The target was a CARD domain-containing protein from Ovalentaria.

Target sequence: MNPFVKRVSEEILIQLLDDLETDGVFNLSEKRAILEGNQITANKARETIDAVRMKGQRACEMMIQRLHNIDPTLSKQLALSPAKGENTQFIKATFIAQLLLSLIQI

Starting antibody Fv, numbered sequentially along each chain: VH: EVQLVESGGGLVQPGGSLKLSCAASGFTSDSYYTNWVRQAPGKGLEWVARIASESFYYDTYYADSVKDRFTISRDDSKNTAYLQMNNLKTEDTAVYYCARERMRSPLSFYYWGQGTLVTVSS VL: QTVVTQEPSLTVSPGGTVTLTCGSSTGDVEGGNFANWVQQKPGQAPRGLIGSTDNRLSGTPARFSGSLLGGKAALTLSGVQPEDEAEYYCLLLGYPMDVFGGGTKLTVL

All structures and binding outcomes here were predicted by computation, and none was measured.

The first variant carried VL D98S, which removed a CDR-L3 salt bridge to target R58. It came out behind the starting design in the prediction and was dropped. No reliable pose emerged, plausibly because a neutral serine could not pair with the arginine's charge.

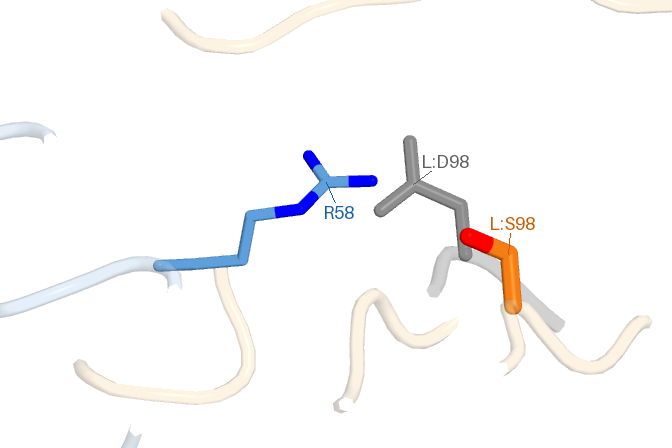
VL D98S near target R58, with the old side chain gray, the new one orange and target residues blue. Only one of the repeated predictions is pictured each time, with dashes for its possible hydrogen bonds; the text follows the consensus of the predictions, so the two can differ.

VH T34M was paired with VL G31D. The threonine had no consistent target contact, and the glycine grazed target D23 and G24. The pair fell behind the start, with no well-defined pose. An aspartate near target D23 may have been repelled, but neither replacement was tested alone.

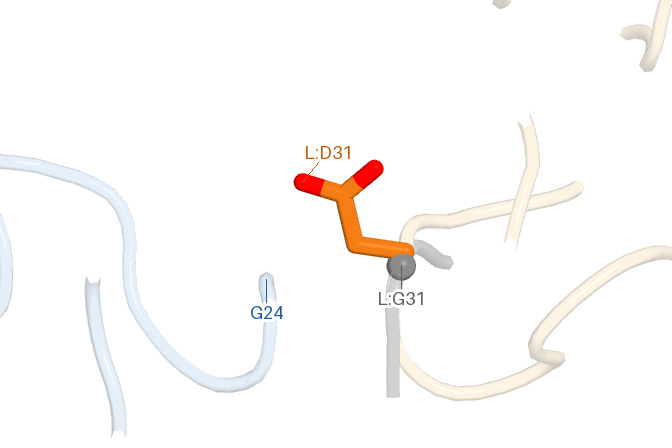
VL G31D beside target G24.

VL G32S added a side chain to a CDR-L1 glycine whose backbone hydrogen-bonded to that of target G24. This variant came out far ahead in the prediction and became the running best. Serine kept the bond and rested against target K55, perhaps filling a small gap. Elsewhere, VH D59 gained a salt bridge to target K92, while VL E30 approached the like-charged target E30.

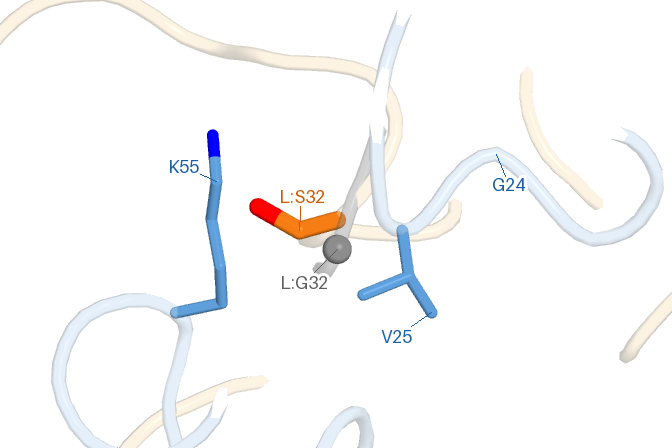
VL G32S with target G24, V25 and K55.

VL F34V replaced a CDR-L1 ring that lay against target V25, R58 and M62. The prediction put it far behind the running best and could not place it reliably. Valine, though hydrophobic, was probably too short to cover this patch.

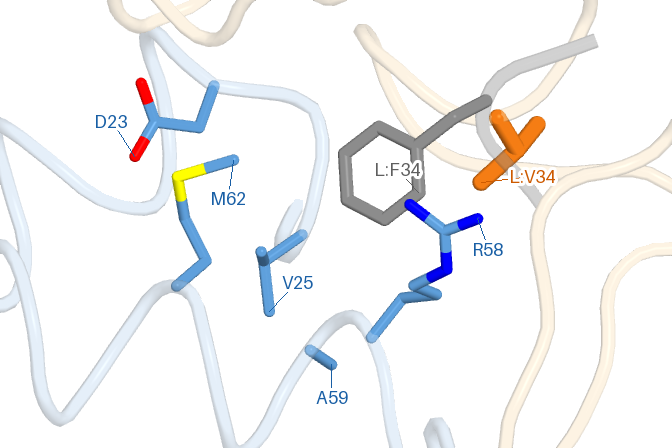
VL F34V, overlaid on the earlier pose, with target V25, R58 and M62.

VL S32G, reverting the serine that touched target K55, was combined with VL Y95F, where tyrosine leaned on target G56 and Q57. Together they came out far behind. Glycine kept the backbone bond but lost target K55, and phenylalanine made no lasting contact. Undoing the earlier gain may have contributed, though the effects were not separated.

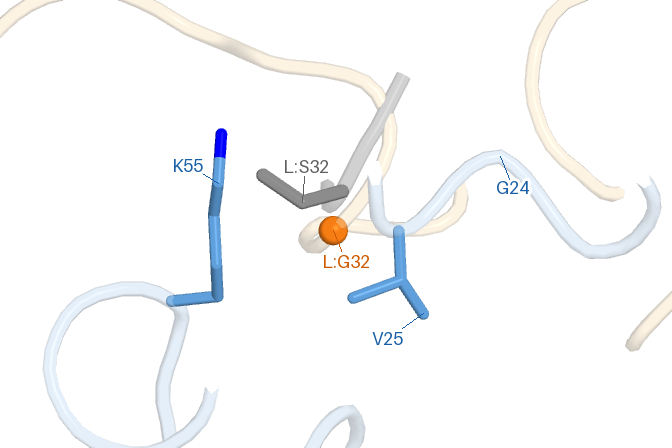
VL S32G with target G24, V25 and K55.

VL Y95S removed the same tyrosine from target G56 and Q57 while leaving VL S32 intact. It came out about level with the running best and was not kept. Serine made no consistent contact, suggesting that the ring's packing had added little.

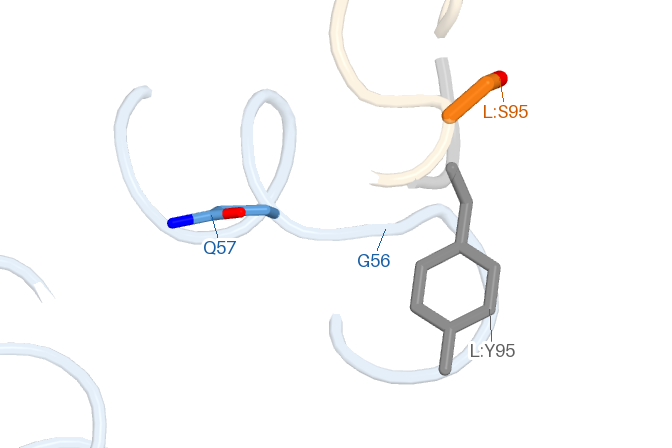
VL Y95S beside target G56 and Q57.

VH Y58E put an acid at a CDR-H2 position that had no stable target contact. The prediction was essentially unchanged, and the running best stood. Glutamate found no partner either, which likely explained the tolerance. VH Y57 gained a hydrogen bond to the backbone of target A79, while VL Y95 lost contact with target G56.

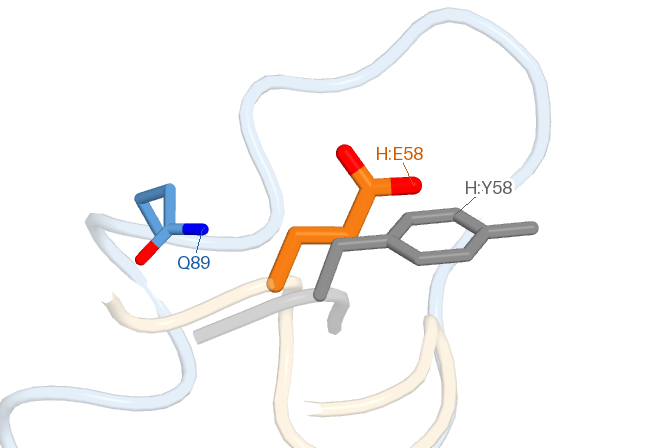
VH Y58E with target Q89.

VH F56T and VH Y57E replaced two CDR-H2 rings, the first lying on target E61, I64 and Q65, the second on target K92. This variant finished far behind, without a dependable pose. Lost aromatic packing may have outweighed any attraction between the new glutamate and the lysine.

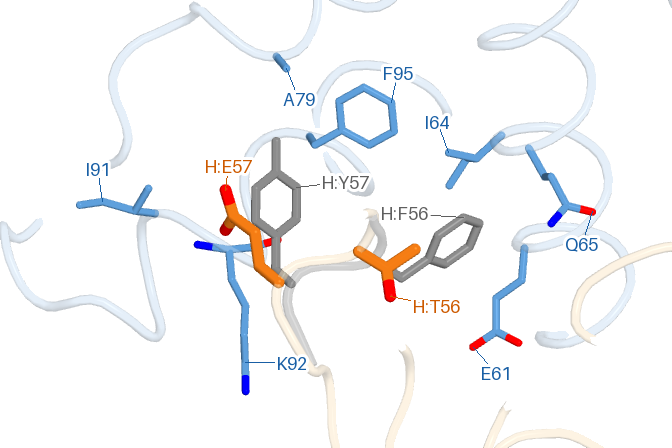
VH F56T and Y57E, overlaid on the earlier pose, with target E61, I64, Q65 and K92.

One variant combined VH Y57S, VH S105H, VL L93W and VL D98Y. The old VH residues touched target K92 and D23, respectively, while the VL leucine packed against target R58 and the aspartate formed a salt bridge with it. The combination came out far behind, and its placement was uncertain. Removing an acid and adding bulk around that arginine was one possible cause among several.

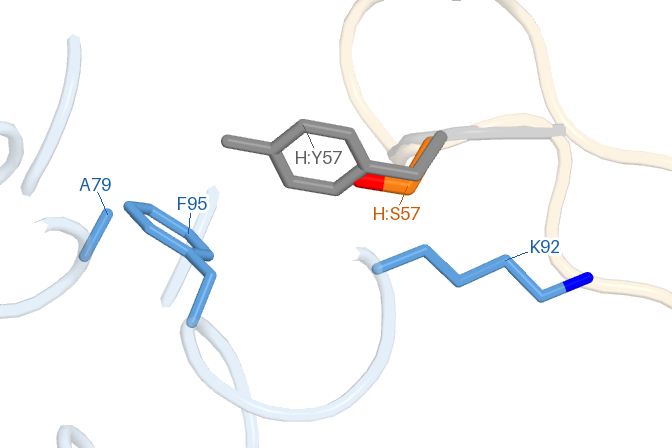
VH Y57S, overlaid on the earlier pose, with target A79, K92 and F95.

VL S32M lengthened the residue that bonded to target G24 and touched target K55. In the prediction it fell far behind, with no trustworthy pose. A space that suited serine was probably too tight for methionine.

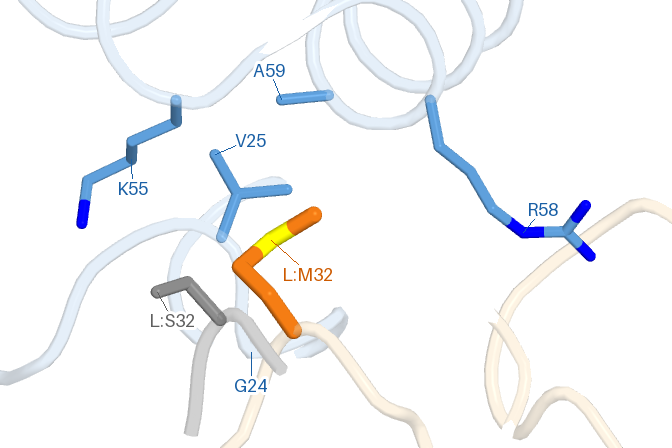
VL S32M with target G24, V25, K55 and R58.

VH S105Y and VL G94E enlarged a serine resting on target D23 and a glycine skimming target R58. They came out far behind the running best. No clear pose formed, so crowding at either site remained only a guess.

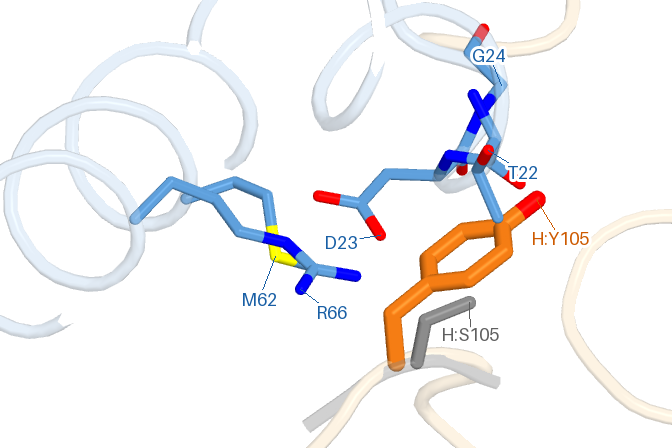
VH S105Y, overlaid on the earlier pose, with target D23, M62 and R66.

VH Y33L replaced a CDR-H1 tyrosine that hydrogen-bonded to target E61. The prediction placed it far behind. The binder adopted a different pose, with leucine only brushing target Q57 and R58. The tyrosine's ring and hydroxyl may have helped set the binder's orientation.

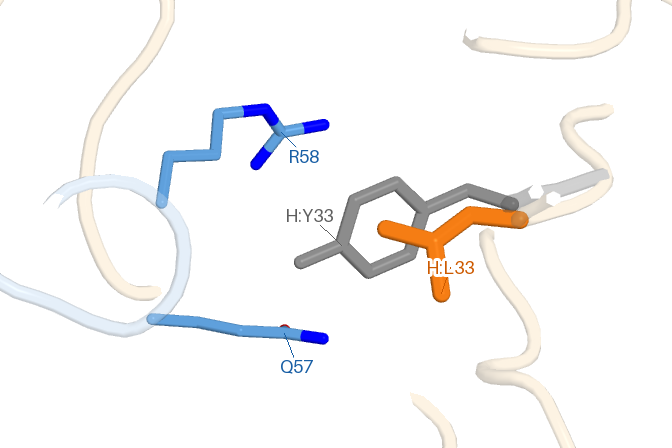
VH Y33L, with the old binder overlaid on the new pose, near target Q57 and R58.

VH R104L in CDR-H3 came with VL N55K in CDR-L2. The arginine had just reached target Q65, and the asparagine had no regular contact. The pair came out ahead, and both entered the running best. Leucine packed against target M62, Q65 and R66, and the new lysine hydrogen-bonded to the backbone of target T22. Either could have helped, as could removing a positive charge near target R66. Other contacts shifted too: VL F34 gained target A59, and VH D59 lost its salt bridge to target K92.

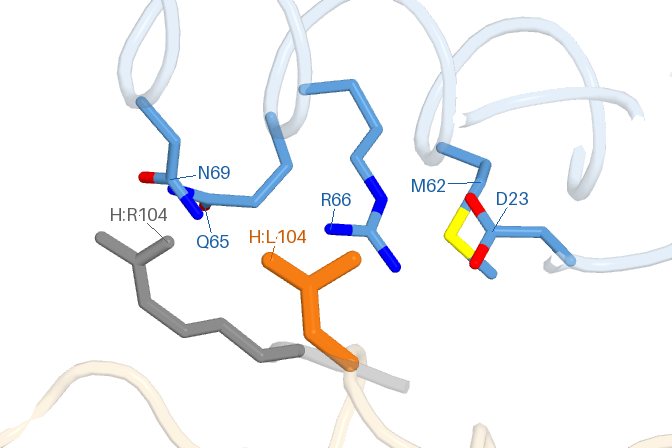
VH R104L with target M62, Q65, R66 and N69.

VH S105D placed an acid where serine now lightly touched target R66. It came out behind the new running best. Despite the arginine nearby, aspartate made no stable contact, and the contacts offered no clear reason for the decline.

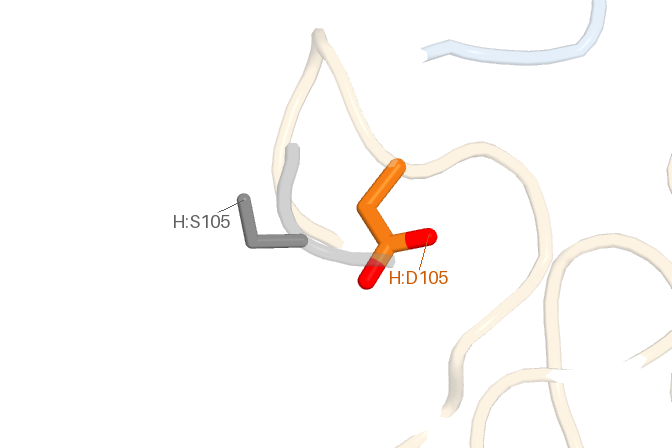
VH S105D, with the old binder overlaid on the new pose and no target residue close enough to draw.

VH Y33D, VH R50Y, VH M103G and VL S32I were introduced together. The tyrosine had bonded to target E61, the arginine lay on target R58, the methionine on target E61 and Q65, and the serine met target G24 and K55. This variant landed far behind and lacked a reliable pose. An acid facing target E61, lost packing or crowding at VL 32 could each have contributed.

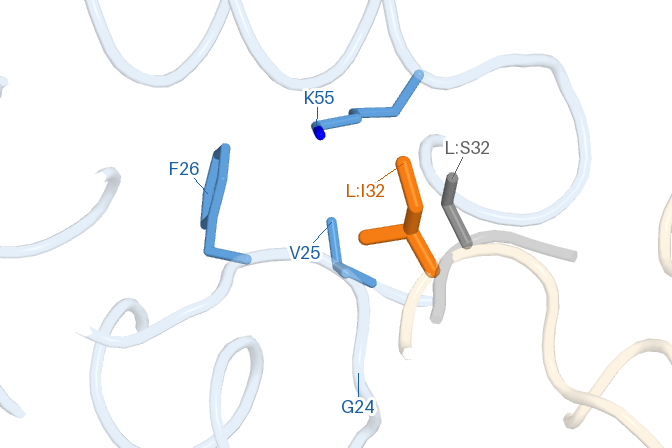
VL S32I, overlaid on the earlier pose, with target G24, V25, F26 and K55.

VL S32G was then tried alone, removing the serine that engaged target G24 and K55. It came out behind in the prediction. Glycine only grazed target K55 and R58, the backbone bond disappeared, and VL E30 lost its salt bridge to target K55. Serine may have steadied the loop as well as filling space.

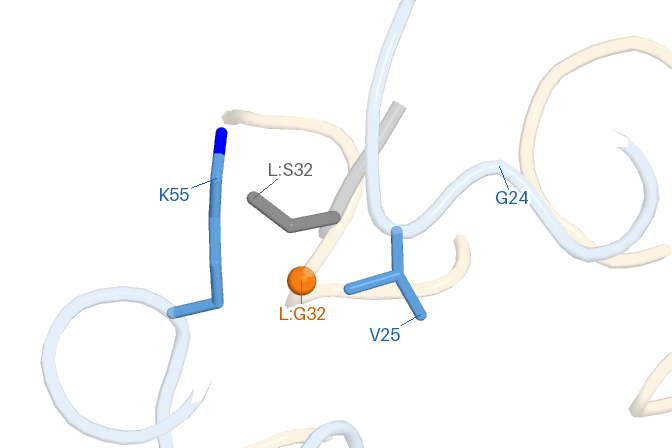
VL S32G near target G24, V25 and K55.

Another variant joined VH A52N, VH S55L, VH S105D and VL E30S. The first two positions had no consistent contact, VH S105 brushed target R66, and VL E30 formed a salt bridge with target K55. The set came out ahead and became the running best. VH L55 settled against target I64, Q65 and H68, and VH N52 grazed target E61. VH D105 now formed a salt bridge with target R66, despite lying near the acidic target D23. VL S30 made no lasting contact, and VL S32 lost its backbone bond. The leucine's packing on the helix was a plausible benefit, but no replacement could be singled out, and the aspartate's behavior seemed to depend on the accompanying changes.

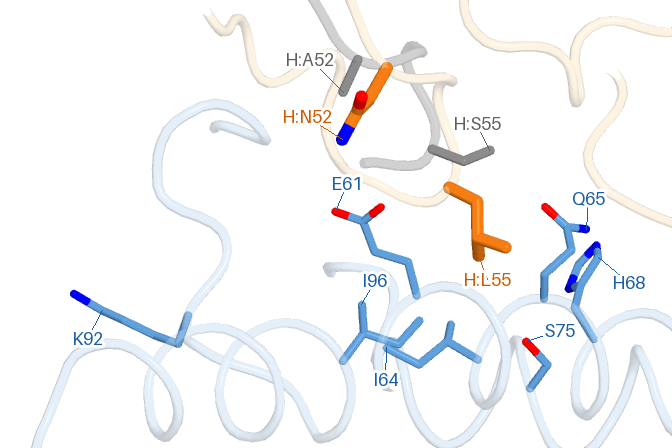
VH S55L and A52N with target E61, I64, Q65 and H68.

That variant was the overall best, far ahead of the start in the prediction and with a confidently modelled interface. It carried VH A52N, S55L, R104L and S105D, with VL E30S, G32S and N55K.

Final sequence: VH: EVQLVESGGGLVQPGGSLKLSCAASGFTSDSYYTNWVRQAPGKGLEWVARINSELFYYDTYYADSVKDRFTISRDDSKNTAYLQMNNLKTEDTAVYYCARERMLDPLSFYYWGQGTLVTVSS VL: QTVVTQEPSLTVSPGGTVTLTCGSSTGDVSGSNFANWVQQKPGQAPRGLIGSTDKRLSGTPARFSGSLLGGKAALTLSGVQPEDEAEYYCLLLGYPMDVFGGGTKLTVL

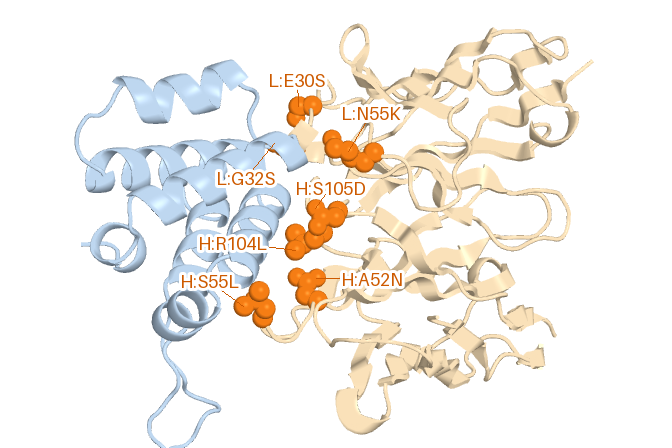
The final complex, with the target pale blue, the binder pale orange and side chains that differ from the start as orange spheres.

The predictions favored a binder that surrounded target R58 with acids, VH E101 and VL D98, and with packing from VL L93. They also favored an aromatic ring at VL 34 over target V25, R58 and M62, a tyrosine at VH 33 bonded to target E61, and a small serine at VL 32 against target K55. The best design extended its helix contacts with leucines at VH 55 and 104, kept the rings at VH 56 and 57, and bonded VL K55 to target T22, although these positions were tested only in combinations. The rings at VH 58 and VL 95 appeared dispensable. The predictions disfavored removing the VL D98 charge, trading the VL F34 or VH Y33 ring for a smaller aliphatic side chain, putting glycine or a bulky residue at VL 32, and adding aspartate at VH 105 on its own.